# Editing a nanobody against UPF0102 protein SAMN03080614_10395

The target is UPF0102 protein SAMN03080614_10395 from Proteinivoraceae.

Target sequence: MNKQQLAKNGEDIAAQYLQSQGLILIRKNFRCKLGEIDLILQDKETIVFCEVKTRTNLKFGDPLEAIDKKKLNKLVKLAQYYLITEKNNNPFRIDCVGIYIQGEDYFINWIKNCTL

Starting nanobody, numbered sequentially along the chain: QVQLVESGGGLVQPGGSLRLSCAASGSTSGKYSTGWYRQAPGKQRELVAHITGYGYKTYADSVKGRFTISRDNAKNTVYLQMNSLKPEDTAVYYCNELHVSSSGLDDEQEKVRLSWGQGTQVTVSS

Folding the sequences together gives this model.
Amino acid sequence: MNKQQLAKNGEDIAAQYLQSQGLILIRKNFRCKLGEIDLILQDKETIVFCEVKTRTNLKFGDPLEAIDKKKLNKLVKLAQYYLITEKNNNPFRIDCVGIYIQGEDYFINWIKNCTL
Amino acid sequence: QVQLVESGGGLVQPGGSLRLSCAASGSTSGKYSTGWYRQAPGKQRELVAHITGYGYKTYADSVKGRFTISRDNAKNTVYLQMNSLKPEDTAVYYCNELHVSSSGLDDEQEKVRLSWGQGTQVTVSS
């Protein structure tokens, strides 16, 4: 499985997982000149912008440790841009999903409000 | 272990209809969701429709208004009603089911497993 397929599979798993937890999927892989958002979902009134990281080897640390503050700050700007262009006044948050793949199993850590 | 069996595929003329079934053997546990995917020769598998345990439905843009996903919890079966079929809908259709359980290691971590069916062929041709 190449790196592109691993990332796509992780995003698909995260999307399916978050929906199983009660979130409503709005969009996958939103792109604009400012960058890209992996997943956009709705949790009741709140619009959730989610960054997804996938790894196959725990020896290199928790997948969520690879998500840095600069990336999250950029994601906040992307989220604000998205909401303005969609004319959406709902509150929003940034979530992070780390996925570790071991054999046929996926181990998922979902951190809500990971910018705080 | 959950086993998924798709059925209902076949050959149909353009404009026709088919209903696919995804029957699950085993008990439901925790939160889960079911998706229908399709793969045409030489192409990557793509999502067609998805339904959550709460009943929320999503569809690929290419099938909105033509396909309907539904669930019969008593039969552990998810259906895909496919109307106004086009030659572009020709593919092998797969269902999957995502199951969530405790990892046993960390309250903040969950274990997720995907189960896939073997697929059912849909051919739309004159």

Every structure and binding outcome here is predicted, and none is measured.

## Step 1

The binder edits are lysine 31 to aspartate, threonine 58 to serine and lysine 111 to arginine. The variant ranks higher than the start and becomes the best design so far.

In CDR3, Arg111 lies against target Asp105 and Phe107 as lysine did, and adds a salt bridge to Asp105. In CDR2, Ser58 turns a glancing contact with target Gln19 into a hydrogen bond. CDR1 position 31 loses a faint contact with target Gln21. Either new polar interaction could explain the gain.

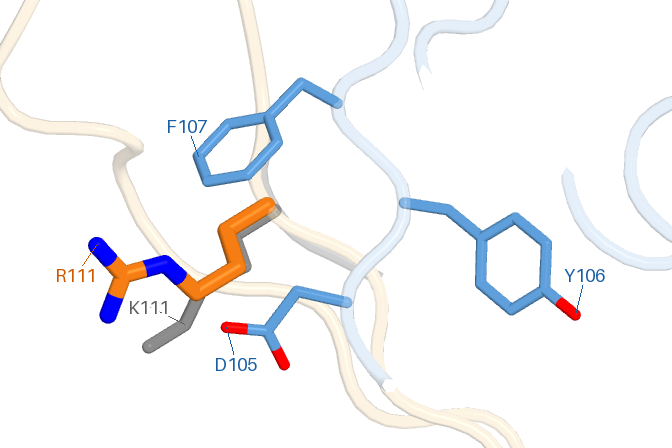
Lysine 111 to arginine beside target Asp105 and Phe107, with the old side chain gray, the new one orange and target residues blue. The close-ups each come from a single predicted structure, whose polar contacts are dashed; the text follows the consensus of the predictions, so the two can differ.

## Step 2

Changing glutamine 109 to aspartate and arginine 113 to lysine, both in CDR3, gives a large predicted loss. Neither edit is kept.

Binder Gln109 had rested on target Phe107 and hydrogen-bonded to target Asn109, while Arg113 formed a salt bridge with target Asp105. The variant cannot be placed reliably. Its shorter side chains may fall short of these partners.

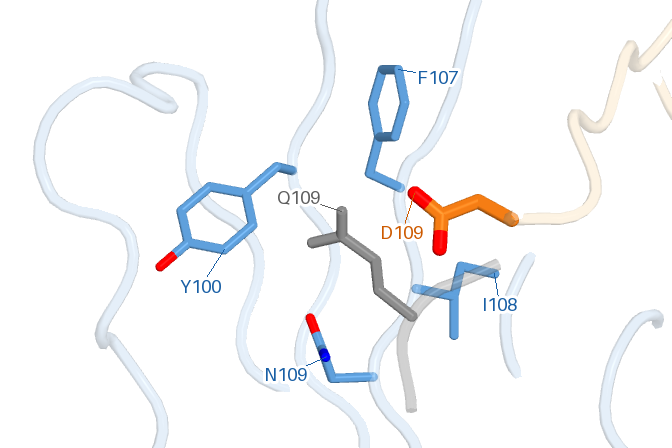
Glutamine 109 to aspartate, overlaid on the earlier pose near target Phe107 and Asn109.

## Step 3

This step changes leucine 98 to asparagine, serine 103 to phenylalanine and leucine 114 to lysine, all in CDR3. It underperforms in silico and is dropped.

The binder adopts a different pose. Position 98 leaves target Gln16 and Tyr17 for Gln19, and position 103 loses target Phe107. Lys114 hydrogen-bonds to the target's Gln19 backbone, whereas leucine covered Ile13 and Tyr106. Replacing both leucines with polar residues plausibly removes hydrophobic support for the original pose.

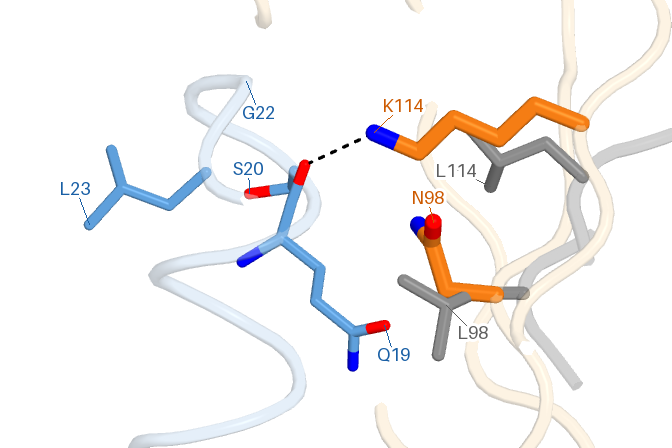
Leucine 98 to asparagine and leucine 114 to lysine near target Gln19, with the old binder overlaid on the new pose.

## Step 4

With glutamine 109 to glutamate and glutamate 110 to threonine, predicted affinity decreases, so the step 1 design stands.

Thr110 preserves glutamate's hydrogen bond and packing with target Tyr17, and its backbone pairing with target Ile108. Binder Glu109, however, loses target Asn109 and only grazes Phe107 and Ile108. Binder Ser103 also leaves Phe107. The contacts point toward position 109, though the edits are not separated.

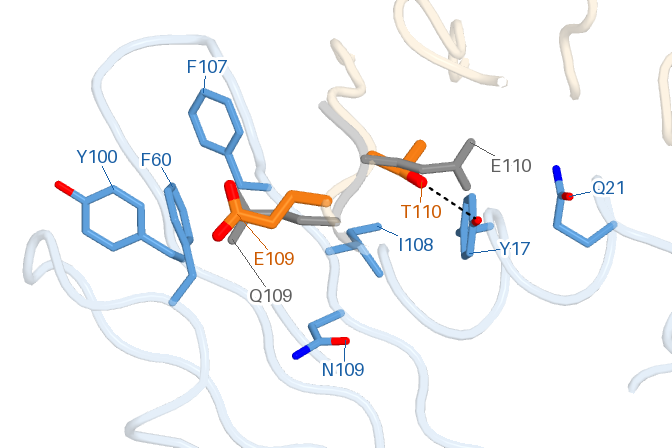
Glutamate 110 to threonine and glutamine 109 to glutamate, with target Tyr17, Phe107 and Asn109.

## Step 5

Next come tyrosine 56 to arginine and leucine 114 to valine. The pair outperforms the best design so far in silico and is carried forward.

In CDR2, Tyr56 leaned on target Ile24. Arg56 instead hydrogen-bonds to the target backbone at Gln19, Gly22 and Leu23, where a helix ends and free carbonyls should welcome a positive donor. Val114 retains target Ile13 and Tyr106 and adds backbone pairing with Glu104, consistent with valine's preference for extended strands. Binder Leu98 and Arg113 also gain contact with target Ile13 and Glu104, respectively.

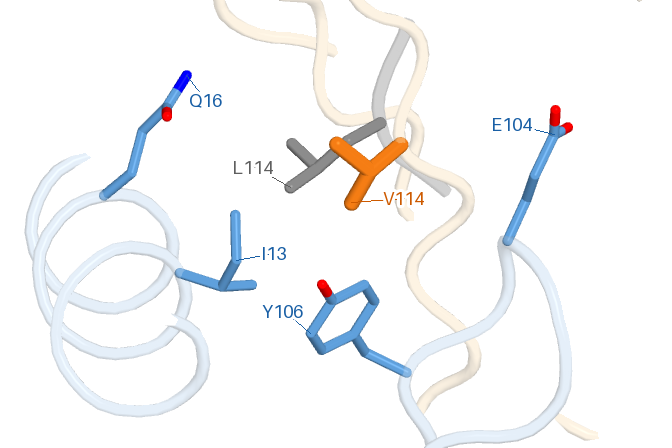
Leucine 114 to valine among target Ile13, Glu104 and Tyr106.

## Step 6

A variant carrying glycine 35 to leucine and valine 112 to tryptophan ranks far lower and is discarded.

Gly35, in CDR1, had only brushed target Gln16. Val112 sat against target Tyr17 and Ile108 while pairing with the Tyr106 backbone. No dependable pose emerges, so crowding by either larger side chain remains a conjecture.

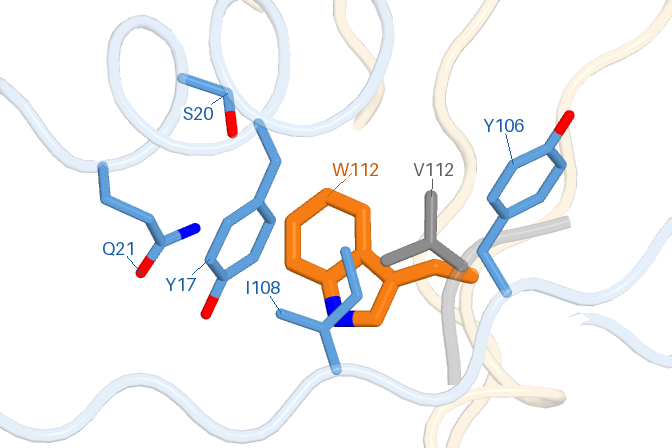
Valine 112 to tryptophan, superposed on the earlier pose beside target Tyr17, Tyr106 and Ile108.

## Step 7

Serine 33 to aspartate accompanies a second try of glutamate 110 to threonine. The result is a predicted gain, and both edits join the best design so far.

CDR1 position 33 trades a hydrogen bond to target Gln16 for contact with Ser20. Thr110 again preserves the interactions with target Tyr17 and Ile108. In the binder's framework, Tyr37 and Leu47 settle against target Gln16, and Leu47 also reaches Asp12. This may outweigh Arg56 losing some hold on the target loop and Leu98 leaving target Ile13. Since Thr110 appears in both a loss and a gain, its own contribution is unclear.

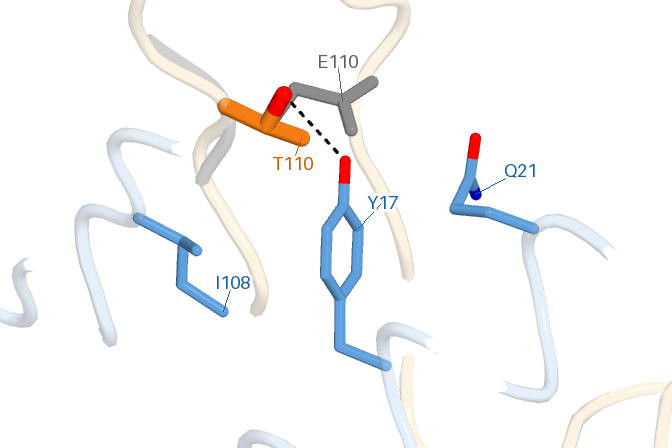
Glutamate 110 to threonine beside target Tyr17, Gln21 and Ile108.

## Step 8

After arginine 56 to asparagine and arginine 113 to glycine, predicted affinity decreases sharply. Both arginines stay.

Arg56 had bonded to the target's Gly22 backbone and touched Ile24, while Arg113 met target Glu104 and formed a salt bridge with Asp105. The new pose is uncertain. Asparagine lacks arginine's reach and charge, and glycine cannot form the salt bridge, so either could be responsible.

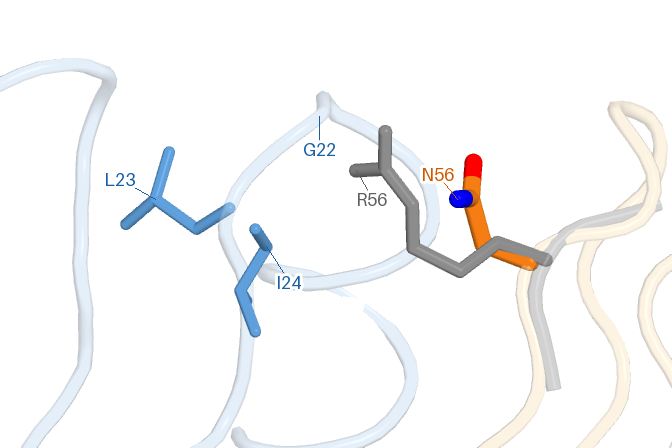
Arginine 56 to asparagine, overlaid on the earlier pose near target Gly22, Leu23 and Ile24.

## Step 9

The edits are glutamine 109 to glutamate and arginine 111 to isoleucine. This variant underperforms heavily in silico and is set aside.

Position 109 still touches target Phe107. Ile111 stays against target Asp105 and Phe107 but loses the salt bridge, and binder Arg56 loses its bond to target Gly22. Removing a positive charge while adding a negative one probably suits this acidic stretch of the target poorly.

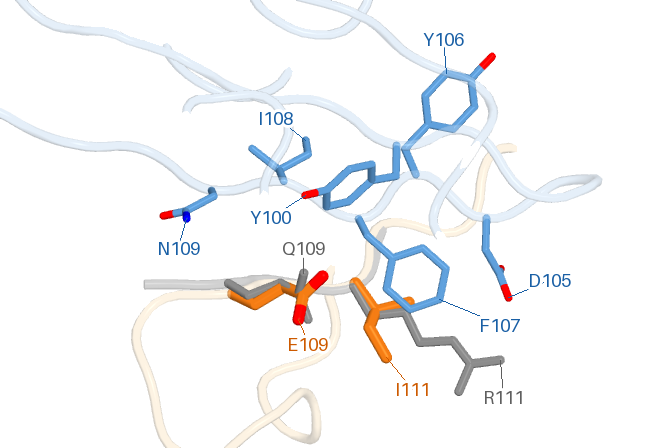
Arginine 111 to isoleucine and glutamine 109 to glutamate, with target Asp105 and Phe107.

## Step 10

Histidine 99 to arginine, glycine 104 to proline and glutamine 109 to glutamate together leave the ranking essentially unchanged. The step 7 design is retained.

Binder positions 99 and 104, in CDR3, make no lasting target contact before or after, and Glu109 keeps target Phe107. Leu47 loses target Gln16, and Thr110 its hydrogen bond to target Tyr17, without evident net cost. Glu109 seems tolerable here, which shifts suspicion for step 9 toward Ile111.

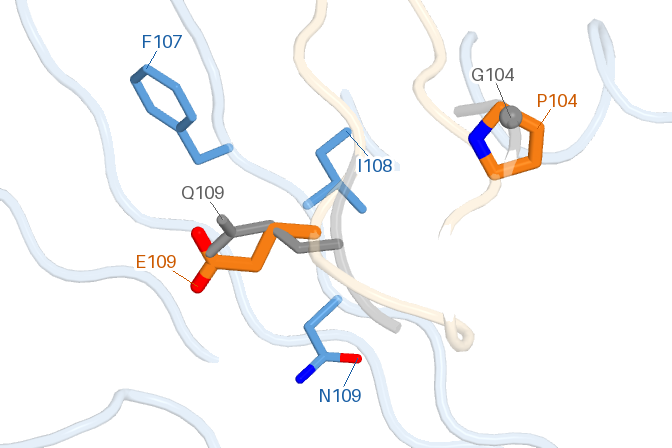
Glutamine 109 to glutamate and glycine 104 to proline, with target Phe107, Ile108 and Asn109.

## Step 11

Lysine 57 to threonine is combined with glutamine 109 to glutamate and arginine 111 to isoleucine. A large predicted loss follows, and nothing is kept.

CDR2 position 57 has no stable target partner in either form. Glu109 now merely skims target Phe107 and Ile108, and Ile111 again touches target Asp105 without a salt bridge. The repeat strengthens the case for a positive charge at 111.

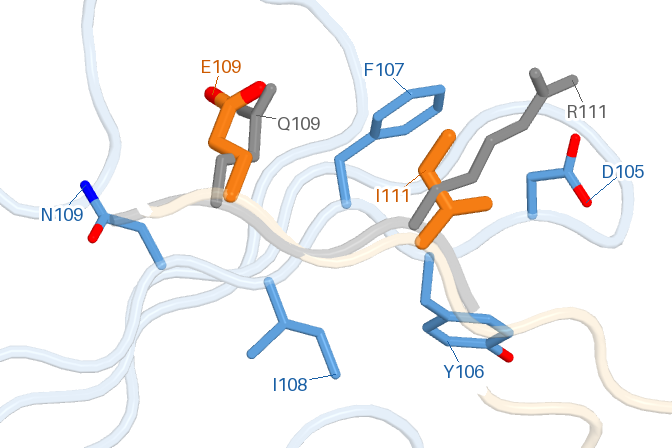
Arginine 111 to isoleucine and glutamine 109 to glutamate along target Asp105 through Asn109.

## Step 12

With aspartate 33 to tyrosine and glutamine 109 to leucine, the variant ranks far lower than the best design so far and is dropped.

Tyr33 keeps target Ser20. Leu109 shifts from target Phe107 to target Asn109, while binder Ser103 picks up Phe107. The more telling change may be in the framework, where Tyr37 loses target Asp12 and Gln16, including its hydrogen bond.

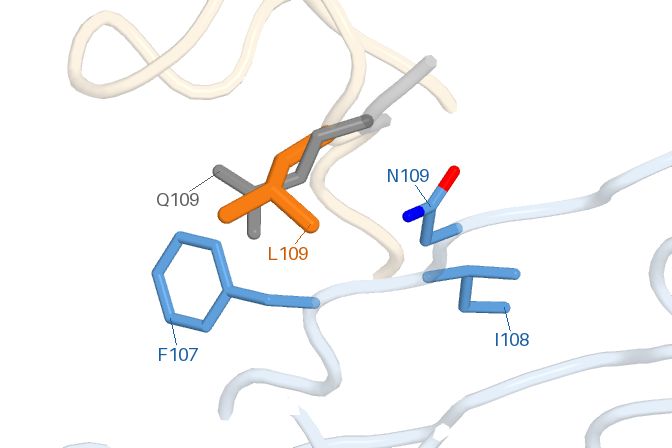
Glutamine 109 to leucine beside target Phe107, Ile108 and Asn109.

## Step 13

This step changes aspartate 33 to glutamate and glycine 35 to serine. Predicted affinity decreases steeply, and neither edit is retained.

Glu33 still meets target Ser20, and Ser35 gains a hydrogen bond to target Gln16. Yet framework Gln44 loses target Lys8, and Leu47 loses target Asp12 and Gln16. Added bulk in CDR1 may hold the framework off the helix, costing more than the new bond returns.

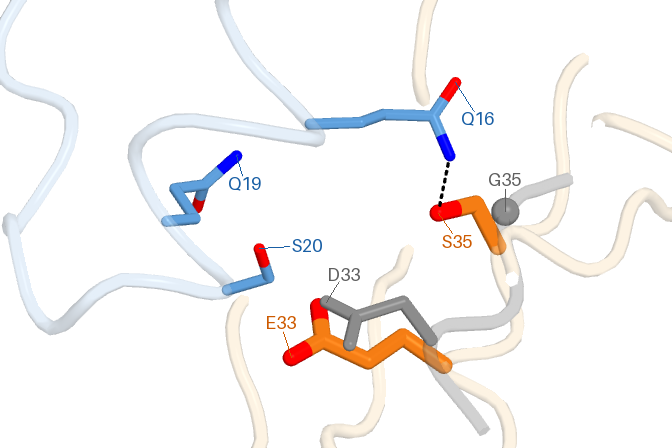
Aspartate 33 to glutamate and glycine 35 to serine, with target Gln16, Gln19 and Ser20.

## Step 14

Aspartate 33 to glutamate returns, with asparagine 96 to glycine and aspartate 107 to leucine in CDR3. The combination underperforms by a wide margin in silico and is discarded.

Previously, Asp33 touched target Ser20, Asn96 hydrogen-bonded to target Gln16, and binder Asp107 had no consistent target partner. Removing the Asn96 amide is a plausible cost, but the variant's placement is too uncertain to show the cause.

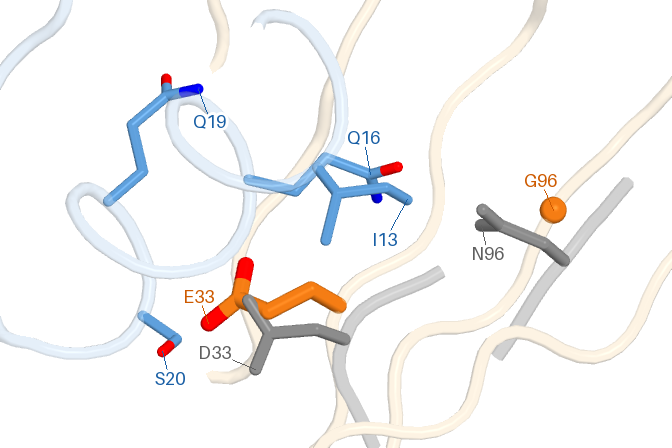
Aspartate 33 to glutamate and asparagine 96 to glycine, with target Gln16 and Ser20.

## Step 15

Changing tyrosine 54 to arginine, arginine 56 to glutamine and valine 112 to phenylalanine brings a large predicted loss, so none is kept.

In CDR2, Tyr54 had touched target Ser20 and bonded to the backbone of Gln19 and Gly22, whereas Arg54 disengages. Gln56 bonds to the target's Leu23 backbone in place of Gly22 and loses Ile24. Phe112 adds target Ile13 and Tyr106 to valine's packing partners, while Arg111 loses packing against target Asp105. The extra hydrophobic contact may fail to offset the CDR2 losses, or may itself strain the fit.

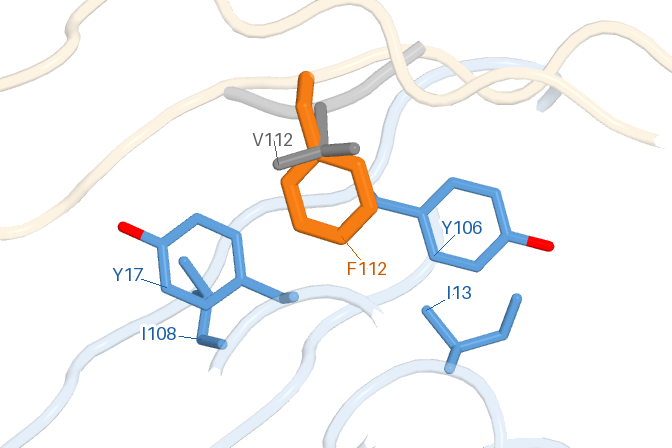
Valine 112 to phenylalanine among target Ile13, Tyr17, Tyr106 and Ile108.

## The final design and what the target favors

The best design overall comes from step 7. It carries Asp31, Asp33, Arg56, Ser58, Thr110, Arg111 and Val114, ranks far higher than the start, and has a confidently predicted interface.

Final sequence: QVQLVESGGGLVQPGGSLRLSCAASGSTSGDYDTGWYRQAPGKQRELVAHITGYGRKSYADSVKGRFTISRDNAKNTVYLQMNSLKPEDTAVYYCNELHVSSSGLDDEQTRVRVSWGQGTQVTVSS

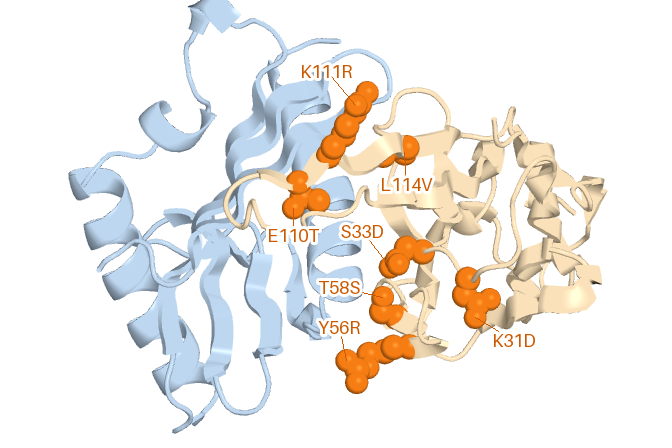
The final complex, with the target pale blue, the binder pale orange and side chains that differ from the start as orange spheres.

Because edits always come in groups, each position's role is an inference. The predictions favor a CDR3 whose backbone at 110, 112 and 114 pairs with target Ile108, Tyr106 and Glu104. Its side chains alternate: arginines at 111 and 113 engage target Asp105, while compact valines at 112 and 114 join Leu98 and Val100 on the hydrophobic surface around target Ile13 and Tyr17. Either threonine or glutamate at 110 can hydrogen-bond to that tyrosine.

Along the target helix, the predictions favor hydrogen bonds from binder Tyr37 and Asn96 to Gln16, and from binder His50 and Ser58 to Gln19. Long donors at binder positions 54 and 56 reach the backbone where the helix ends, and small residues at 33 and 35 appear to let the framework sit close.

They disfavor variants that remove the interface arginines, replace the hydrophobic residues at 98 and 114 with polar ones, or add bulk at 35 or 112 or beyond aspartate at 33, even when the larger side chain makes a new contact.